Scientist: The target is a response regulator from Spirosoma, possibly just one domain of it: METYVVNRSIVILVIENNPDQQLLIGYSLRTSIPQAKLNFATTANEALRYLYECSAGQLPCPKLILLNTHPSQGESGWQLLKELRTRYPRLPVLVLSAQHDPDFIRQSYEFGANSFIVKPQNLEGWELQFKRLAIYWLGVVTLPPAY

The starting minibinder is: MNLDVDKFSIEDFQEAIEFMIENIAPGFKRDSIEKFLSILKDKDDEYRDLREFLKILLKRLEQ

Structure prediction before any mutation:
């Protein structure tokens, strides 16, 4: 009865190298989207390996990616975004950043970001933003299977 | 598996619309507004003002 359908949980891949940020994001996402299963990658290579394995049927594929970016990374900060959009065009990539400069935001969209979210200052802000993104990306938008 | 939009409150749709206005790539806003209108078209009178707001947004993008 439940096994076939229940085993297809909503998977979110979070690409974040800072363990305190992983903890905050994880808590906020689980509070806001209790149906989600979270997978964390600390590096671009870990993220790409995970996605390769899921496309090969070895791991559950994420419905969306939360990608932390830092403006101090320069062009290398956008390289993973471009690669994700090229290799996995049906997989939405939502950029998380502390940066709110309009040129930085515009660049993210030029490189294929589906959403840009300025990191909130407190836990309430994180919970609100994750509630909003869940209702929009996991509810209103019909997402195709990510293979 | 997506969240079930048939179980969303009007407040949930308002939050999702706020996200669409603020946080999605600009080139997808038209399609997104049309999707919201499609979902809300058969909802009751409580949603009338929200549907009208979305129609106004859509017309602004079409101009």

Colleague: All structures here are computed, so every effect on binding is a prediction, not a measurement.

Scientist: The first candidate is F8M+K35R. Binder Phe8, in the opening loop, lies against target Ile135 and Gly139, and Lys35 in helix 2 touches target Val140. What happens?

Colleague: Predicted affinity increases, and this becomes the baseline. Met8 keeps the same partners, while Arg35 adds hydrogen bonds to Thr142 and the Val140 backbone. Arginine's branched, donor-rich tip may explain the gain, but the changes aren't separated, and contacts near the binder's N-terminus shift too.

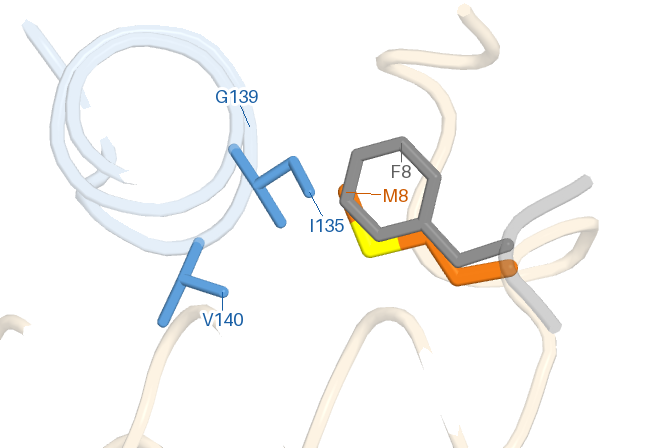
F8M near target Ile135, Gly139 and Val140, with the old side chain gray, the new one orange and target residues blue. The close-ups each come from a single predicted structure, whose polar contacts are dashed; a bond that most other predictions lack is treated as absent in the text.

Scientist: What about E15V+A16F in helix 1? Glu15 forms a salt bridge with target Arg132, and Ala16 sits against target Ile135 and Tyr136.

Colleague: The calculation strongly disfavors it and finds no reliable binding arrangement. A phenyl ring may not fit where alanine's methyl did, and valine is a poor helix former, but either explanation is a guess.

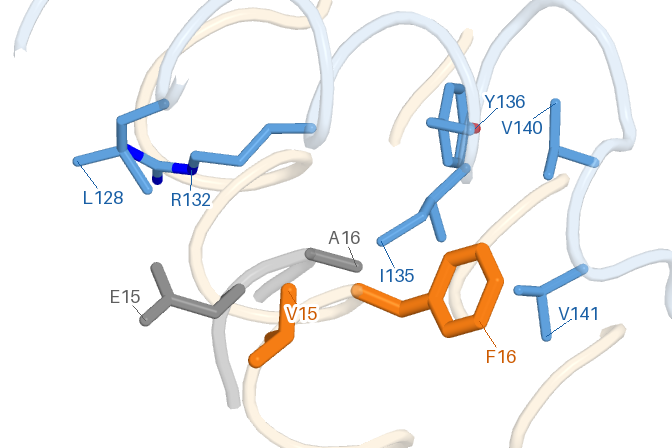
E15V+A16F with target Arg132, Ile135 and Tyr136.

Scientist: And F19L+N23Q, in the same helix? Phe19 nestles among target Ile117, Arg132, Leu133, Tyr136 and Trp137, while Asn23 hydrogen-bonds with target Ser115 and Phe116.

Colleague: Predicted affinity decreases sharply. Leu19 reaches only Arg132 and Tyr136. Gln23 keeps the backbone's bonds but trades the side-chain bond to Phe116 for one to Gln129. An underfilled pocket and an overlong amide could both contribute.

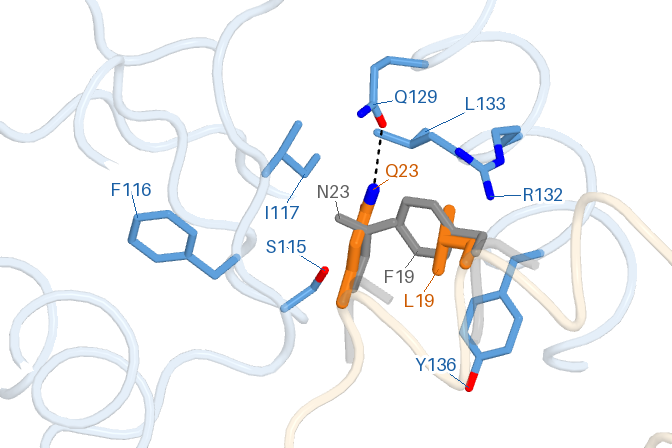
F19L+N23Q with target Phe116, Ile117, Gln129, Arg132 and Tyr136.

Scientist: How does L3M+N23D fare? Leu3 touches target Gln35, Ala134 and Leu138, and Asn23's side chain bonds to the target's Phe116 backbone.

Colleague: It is predicted to be very damaging. Met3 still packs against Ala134 and Leu138, though binder Met1 loses its contacts. Asp23 loses the side-chain bond, plausibly because a carboxylate cannot donate hydrogen to a backbone carbonyl as an amide can.

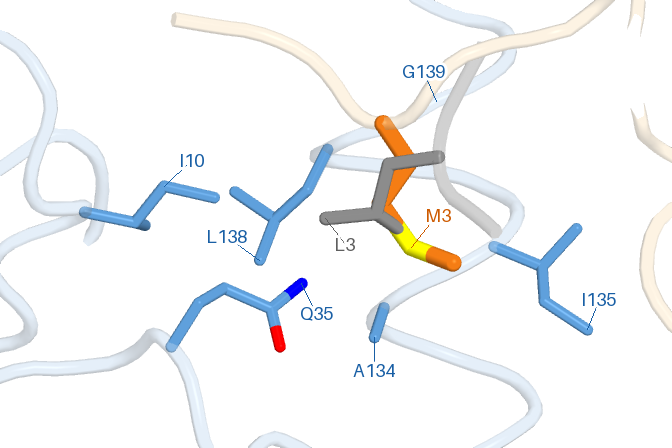
L3M beside target Gln35, Ala134, Ile135 and Leu138.

Scientist: Take E18L+P26M+I39F. These binder positions rest against target Arg132, Tyr109 and Val140, respectively.

Colleague: That combination is heavily disfavored by the calculation, with no dependable complex to inspect. Removing an acid beside arginine, losing proline's rigidity early in helix 2, or crowding Val140 might each be responsible.

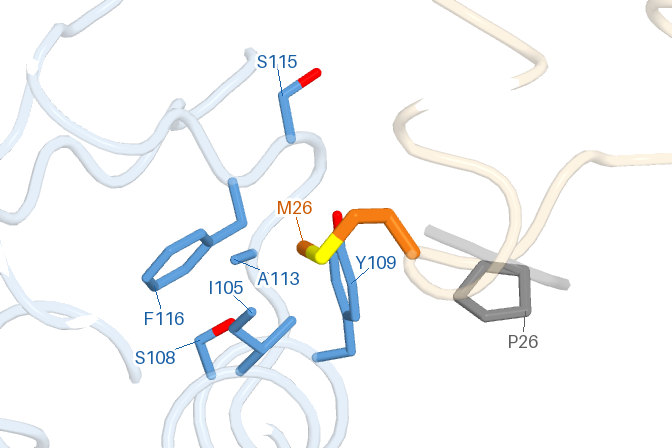
P26M, overlaid on the earlier design's pose, near target Ile105, Ser108 and Tyr109.

Scientist: Then comes M1L+E15L+E18D. Met1 touches target Lys131 and Ala134, Glu15 has its salt bridge to Arg132, and Glu18 leans on that same arginine.

Colleague: This is predicted to be advantageous and becomes the baseline, keeping Met8 and Arg35. Leu1 packs against target Ile33, Lys131 and Ile135, and its backbone bonds to Gln35. Leu15 covers Lys131, Arg132 and Ile135, probably exploiting the greasy stems of those charged side chains. Arg132 finds other polar partners in binder Asp18's backbone, Glu22 and Asn23, which may offset the lost salt bridge. No single change can take the credit.

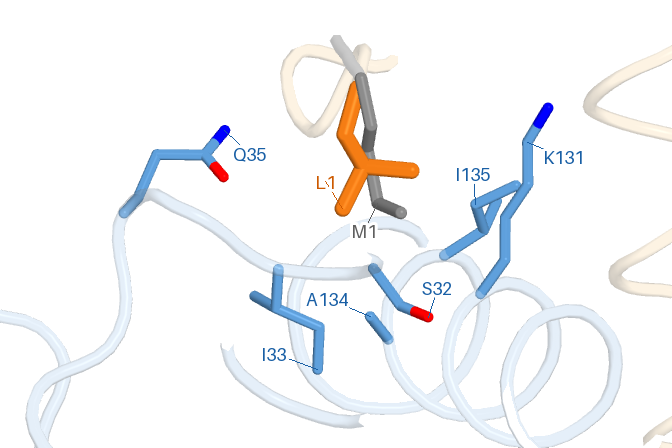
M1L among target Ile33, Gln35, Lys131 and Ile135.

Scientist: What does I24V+F28Q do? Ile24, in the loop after helix 1, touches target Tyr136, and Phe28 in helix 2 has no consistent target partner.

Colleague: Predicted affinity is essentially unchanged, so the baseline stays. Val24 still meets Tyr136, suggesting that isoleucine's extra carbon adds little. Gln28 touches target Trp137 without evident benefit.

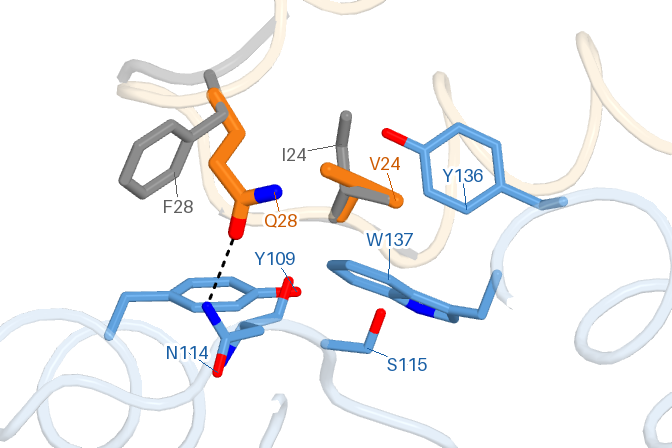
I24V+F28Q near target Asn114, Tyr136 and Trp137.

Scientist: Suppose it's I24V+F28Q+S32G. The additional position, Ser32 in helix 2, packs against target Tyr136 and hydrogen-bonds to it.

Colleague: That is predicted to be tolerated, with no gain. Gly32 only grazes Tyr136, and Gln28 now bonds to target Asn114. The serine's bond may be worth little, or the new one may compensate.

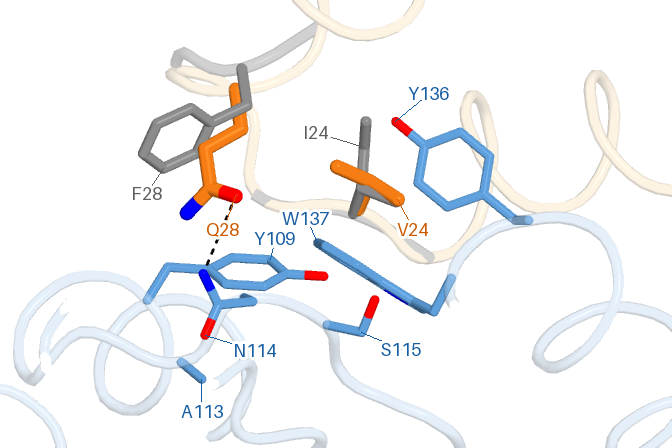
The I24V+F28Q portion of this candidate, with target Asn114, Tyr136 and Trp137.

Scientist: How about L3S+N23K+I24V? Leu3 lies on target Ala134 and Leu138, and Ile24 on Tyr136. Asn23 bonds to target Tyr109, Ser115, Phe116 and Arg132.

Colleague: There is a large decrease in predicted affinity. Ser3 has no stable contact, binder Leu1 shifts off its site, and Lys23 retains only the backbone's bonds. Since Val24 is tolerated elsewhere, the likely causes are lost hydrophobic packing at position 3, the lost amide at 23, or both.

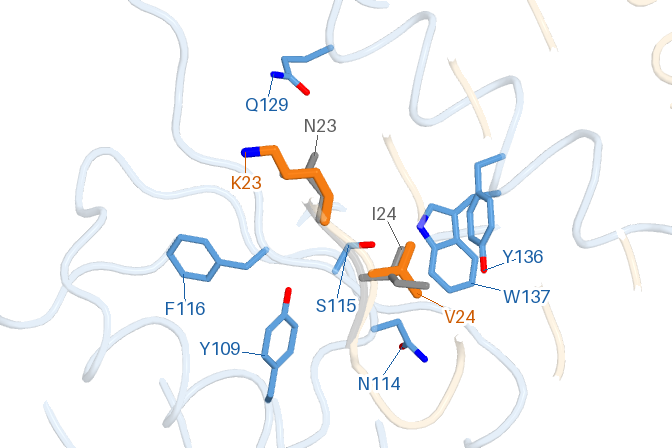
N23K+I24V near target Tyr109, Ser115, Phe116 and Tyr136.

Scientist: And I24V+F28Q+F36L? Alongside the earlier pair, this replaces Phe36 in helix 2, which contacts target Tyr136 and Val140.

Colleague: The calculation neither favors nor disfavors it. Val24 stays on Tyr136, and Gln28 merely brushes the target. Leu36 keeps Val140 but loses Tyr136, and binder Met8 and Ala16 give up some packing. A smaller hydrophobic side chain apparently suffices at 36.

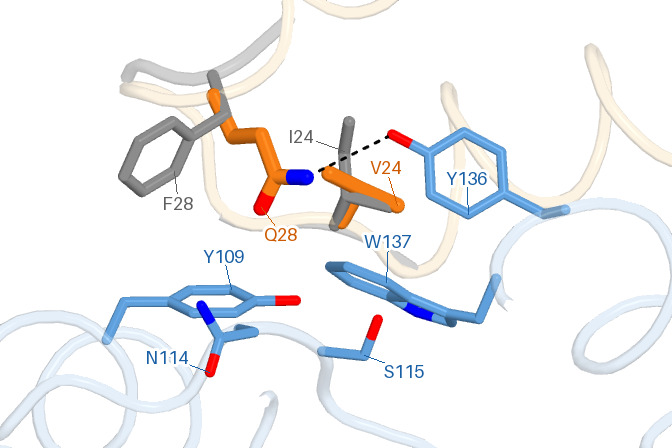
The I24V+F28Q portion of this candidate, beside target Asn114, Tyr136 and Trp137.

Scientist: What about I24V+S32G, leaving Phe28 in place? Both original residues touch target Tyr136.

Colleague: Predicted affinity holds about level. Val24 contacts Tyr136 and Trp137, while Gly32 hardly reaches the target. With no Gln28 to compensate, this suggests the serine's hydrogen bond is dispensable.

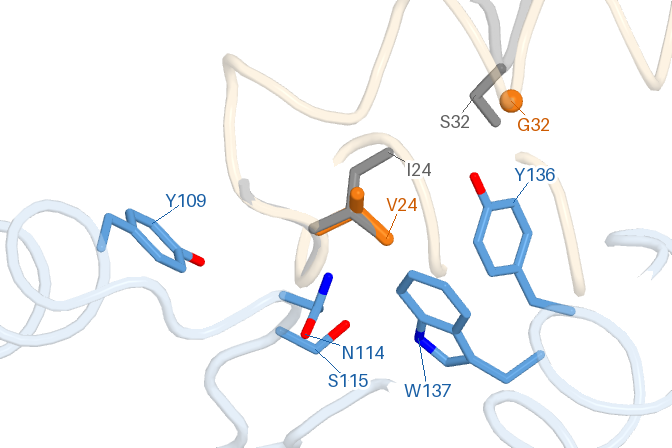
I24V+S32G with target Tyr136 and Trp137.

Scientist: Consider L3V+F19H. Leu3 covers target Ala134 and Leu138, and Phe19 fills the pocket lined by Ile117, Leu133, Tyr136 and Trp137.

Colleague: It is predicted to be severely damaging, and no trustworthy pose emerges. Histidine is smaller and more polar than phenylalanine, so it may suit that largely hydrophobic pocket poorly. The shorter Val3 could contribute too.

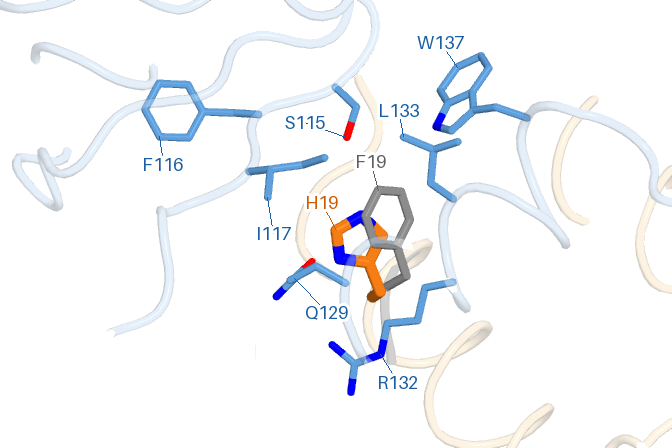
F19H among target Ile117, Arg132, Leu133 and Trp137.

Scientist: What comes of K7E+D42T+K55E? Lys7 and Asp42 are in binder loops and Lys55 is in helix 3, none in lasting contact with the target.

Colleague: These changes are predicted to be tolerated, without displacing the baseline. The replacements also stay clear of the target, which probably explains why even reversing charges matters so little.

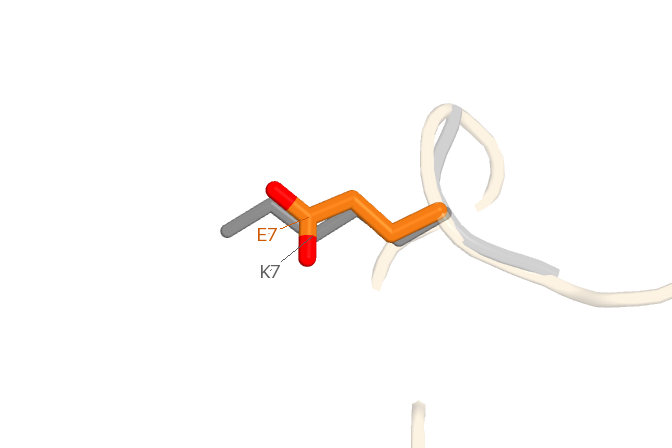
K7E, with no target residue near enough to draw.

Scientist: And L1K+D18T? Leu1 packs against target Ile33, Lys131 and Ile135 and bonds to Gln35, while Asp18's backbone bonds to Arg132.

Colleague: Predicted affinity decreases steeply. Lys1 leaves that patch and only skims target Arg8 and Ile10, and Thr18 scarcely meets Arg132. A positive charge probably fits badly beside Lys131, and removing an acid near Arg132 may add to the cost.

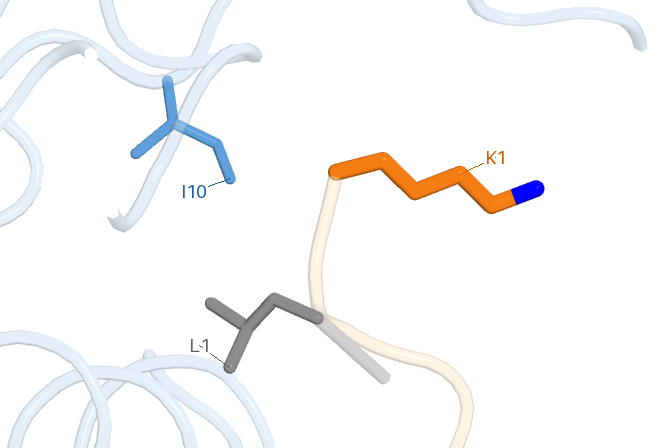
L1K near target Ile10, with the old binder overlaid on the new pose.

Scientist: What about L15D+F19L+E22K, all in helix 1? Leu15 covers target Lys131, Arg132 and Ile135, Phe19 occupies its pocket, and Glu22 forms a salt bridge with Arg132.

Colleague: The calculation disfavors this by a wide margin. Asp15 touches only Arg132, Leu19 again misses Ile117 and Trp137, and Lys22 loses contact. Binder Asp18 picks up a salt bridge to Arg132, but that seemingly cannot repay the lost packing and a positive charge near the arginine.

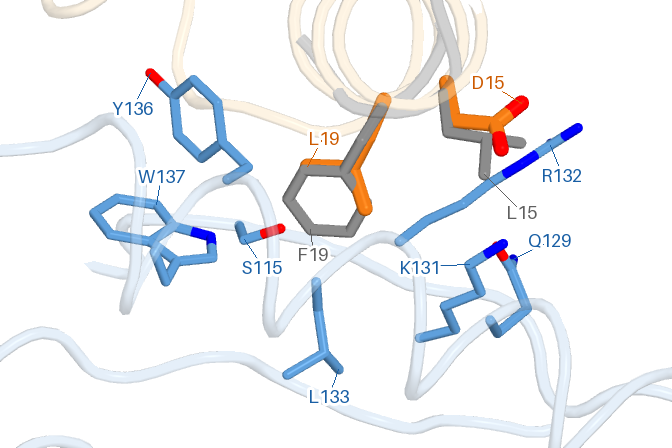
L15D+F19L with target Lys131, Arg132, Leu133 and Tyr136.

Scientist: Then there's I24V+E62Q. Ile24 touches target Tyr136, whereas Glu62 in helix 3 has no regular partner on the target.

Colleague: Predicted affinity stays about the same, and the baseline stands. Val24 keeps its Tyr136 contact and Gln62 remains off the interface, consistent with both being mild changes.

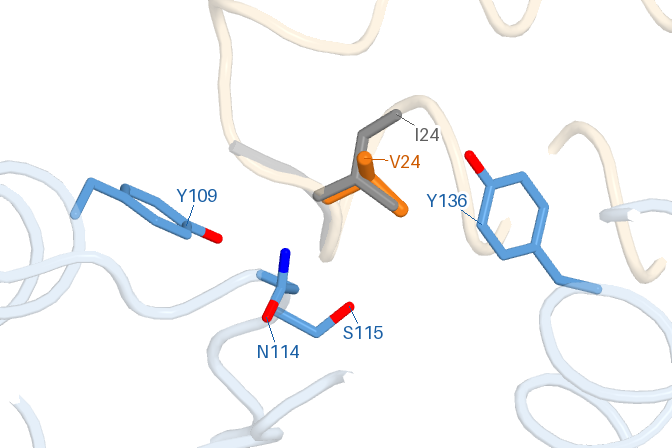
I24V near target Asn114, Ser115 and Tyr136.

Scientist: How does V5T+N23Y+I24Y fare? Val5 touches target Val140, Asn23 makes its hydrogen bonds around target Phe116, and Ile24 meets Tyr136.

Colleague: It is strongly disfavored by the calculation, which yields no credible bound arrangement. Adjacent tyrosines may crowd the site while sacrificing asparagine's bonds, though the more polar Thr5 can't be ruled out.

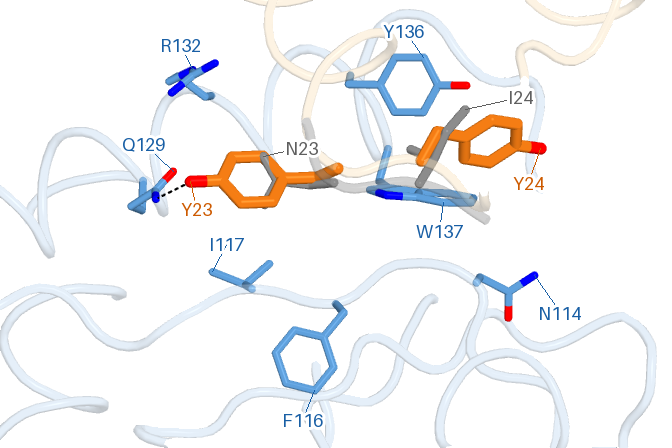
N23Y+I24Y with target Phe116, Ile117, Arg132 and Tyr136.

Scientist: And L1F+L3A+L15M? Leu1 lies by target Ile33, Lys131 and Ile135, Leu3 on Ala134 and Leu138, and Leu15 across Lys131, Arg132 and Ile135.

Colleague: Predicted affinity decreases, though not drastically. Met15 keeps the same partners. Ala3 makes only glancing contact, and Phe1 moves onto Ala134, Ile135 and Leu138, perhaps partly filling the vacancy. Binder Met8 and Arg35 also lose contacts, so the rearranged N-terminus may unsettle its neighbors.

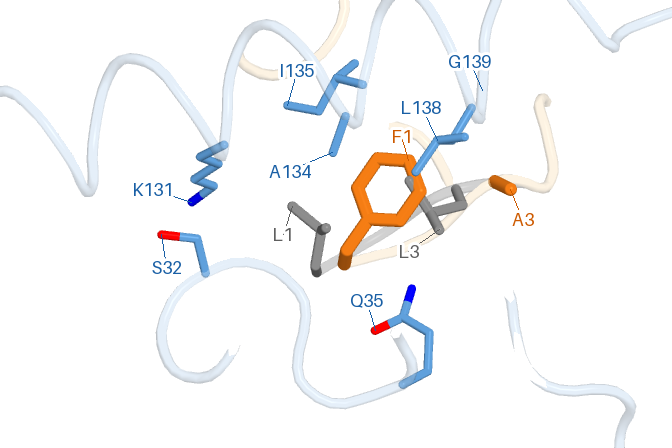
L1F+L3A with target Lys131, Ala134, Ile135 and Leu138.

Scientist: Which design comes out best overall?

Colleague: The baseline carrying M1L+F8M+E15L+E18D+K35R. The calculation favors it over the start and models its interface with confidence: LNLDVDKMSIEDFQLAIDFMIENIAPGFKRDSIERFLSILKDKDDEYRDLREFLKILLKRLEQ

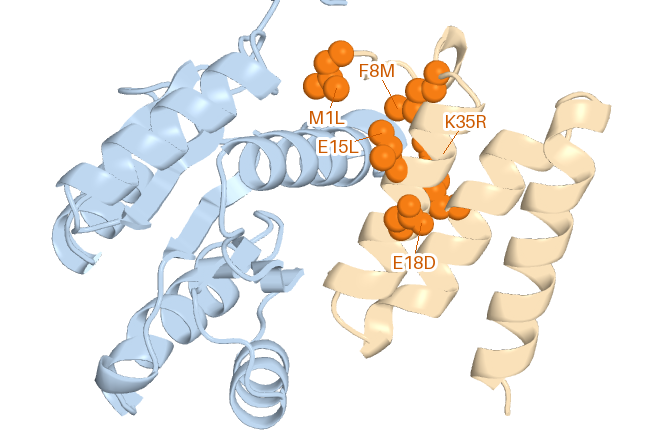
The whole final complex, with the target pale blue, the binder pale orange and side chains that differ from the start as orange spheres.

Scientist: So what does this target want from a binder?

Colleague: The predictions favor hydrophobic cover along the target's helical stretch from Lys131 to Val140. That means leucines at binder positions 1, 3 and 15, methionine at 8, and phenylalanine at 19, reaching Ile117 and Trp137. They also favor asparagine at 23 to bond with the target strand at Phe116, acids at 18 and 22 near Arg132, and arginine at 35 for Thr142 and the Val140 backbone.

They argue against shrinking 3 or 19, replacing Asn23, placing charge at 1, making 22 positive, or putting bulky rings at 16 or 24. Those changes came in combinations, so individual blame is uncertain. Valine at 24, glutamine at 28, glycine at 32, leucine at 36 and the changes away from the interface are predicted to be tolerated but bring no gain.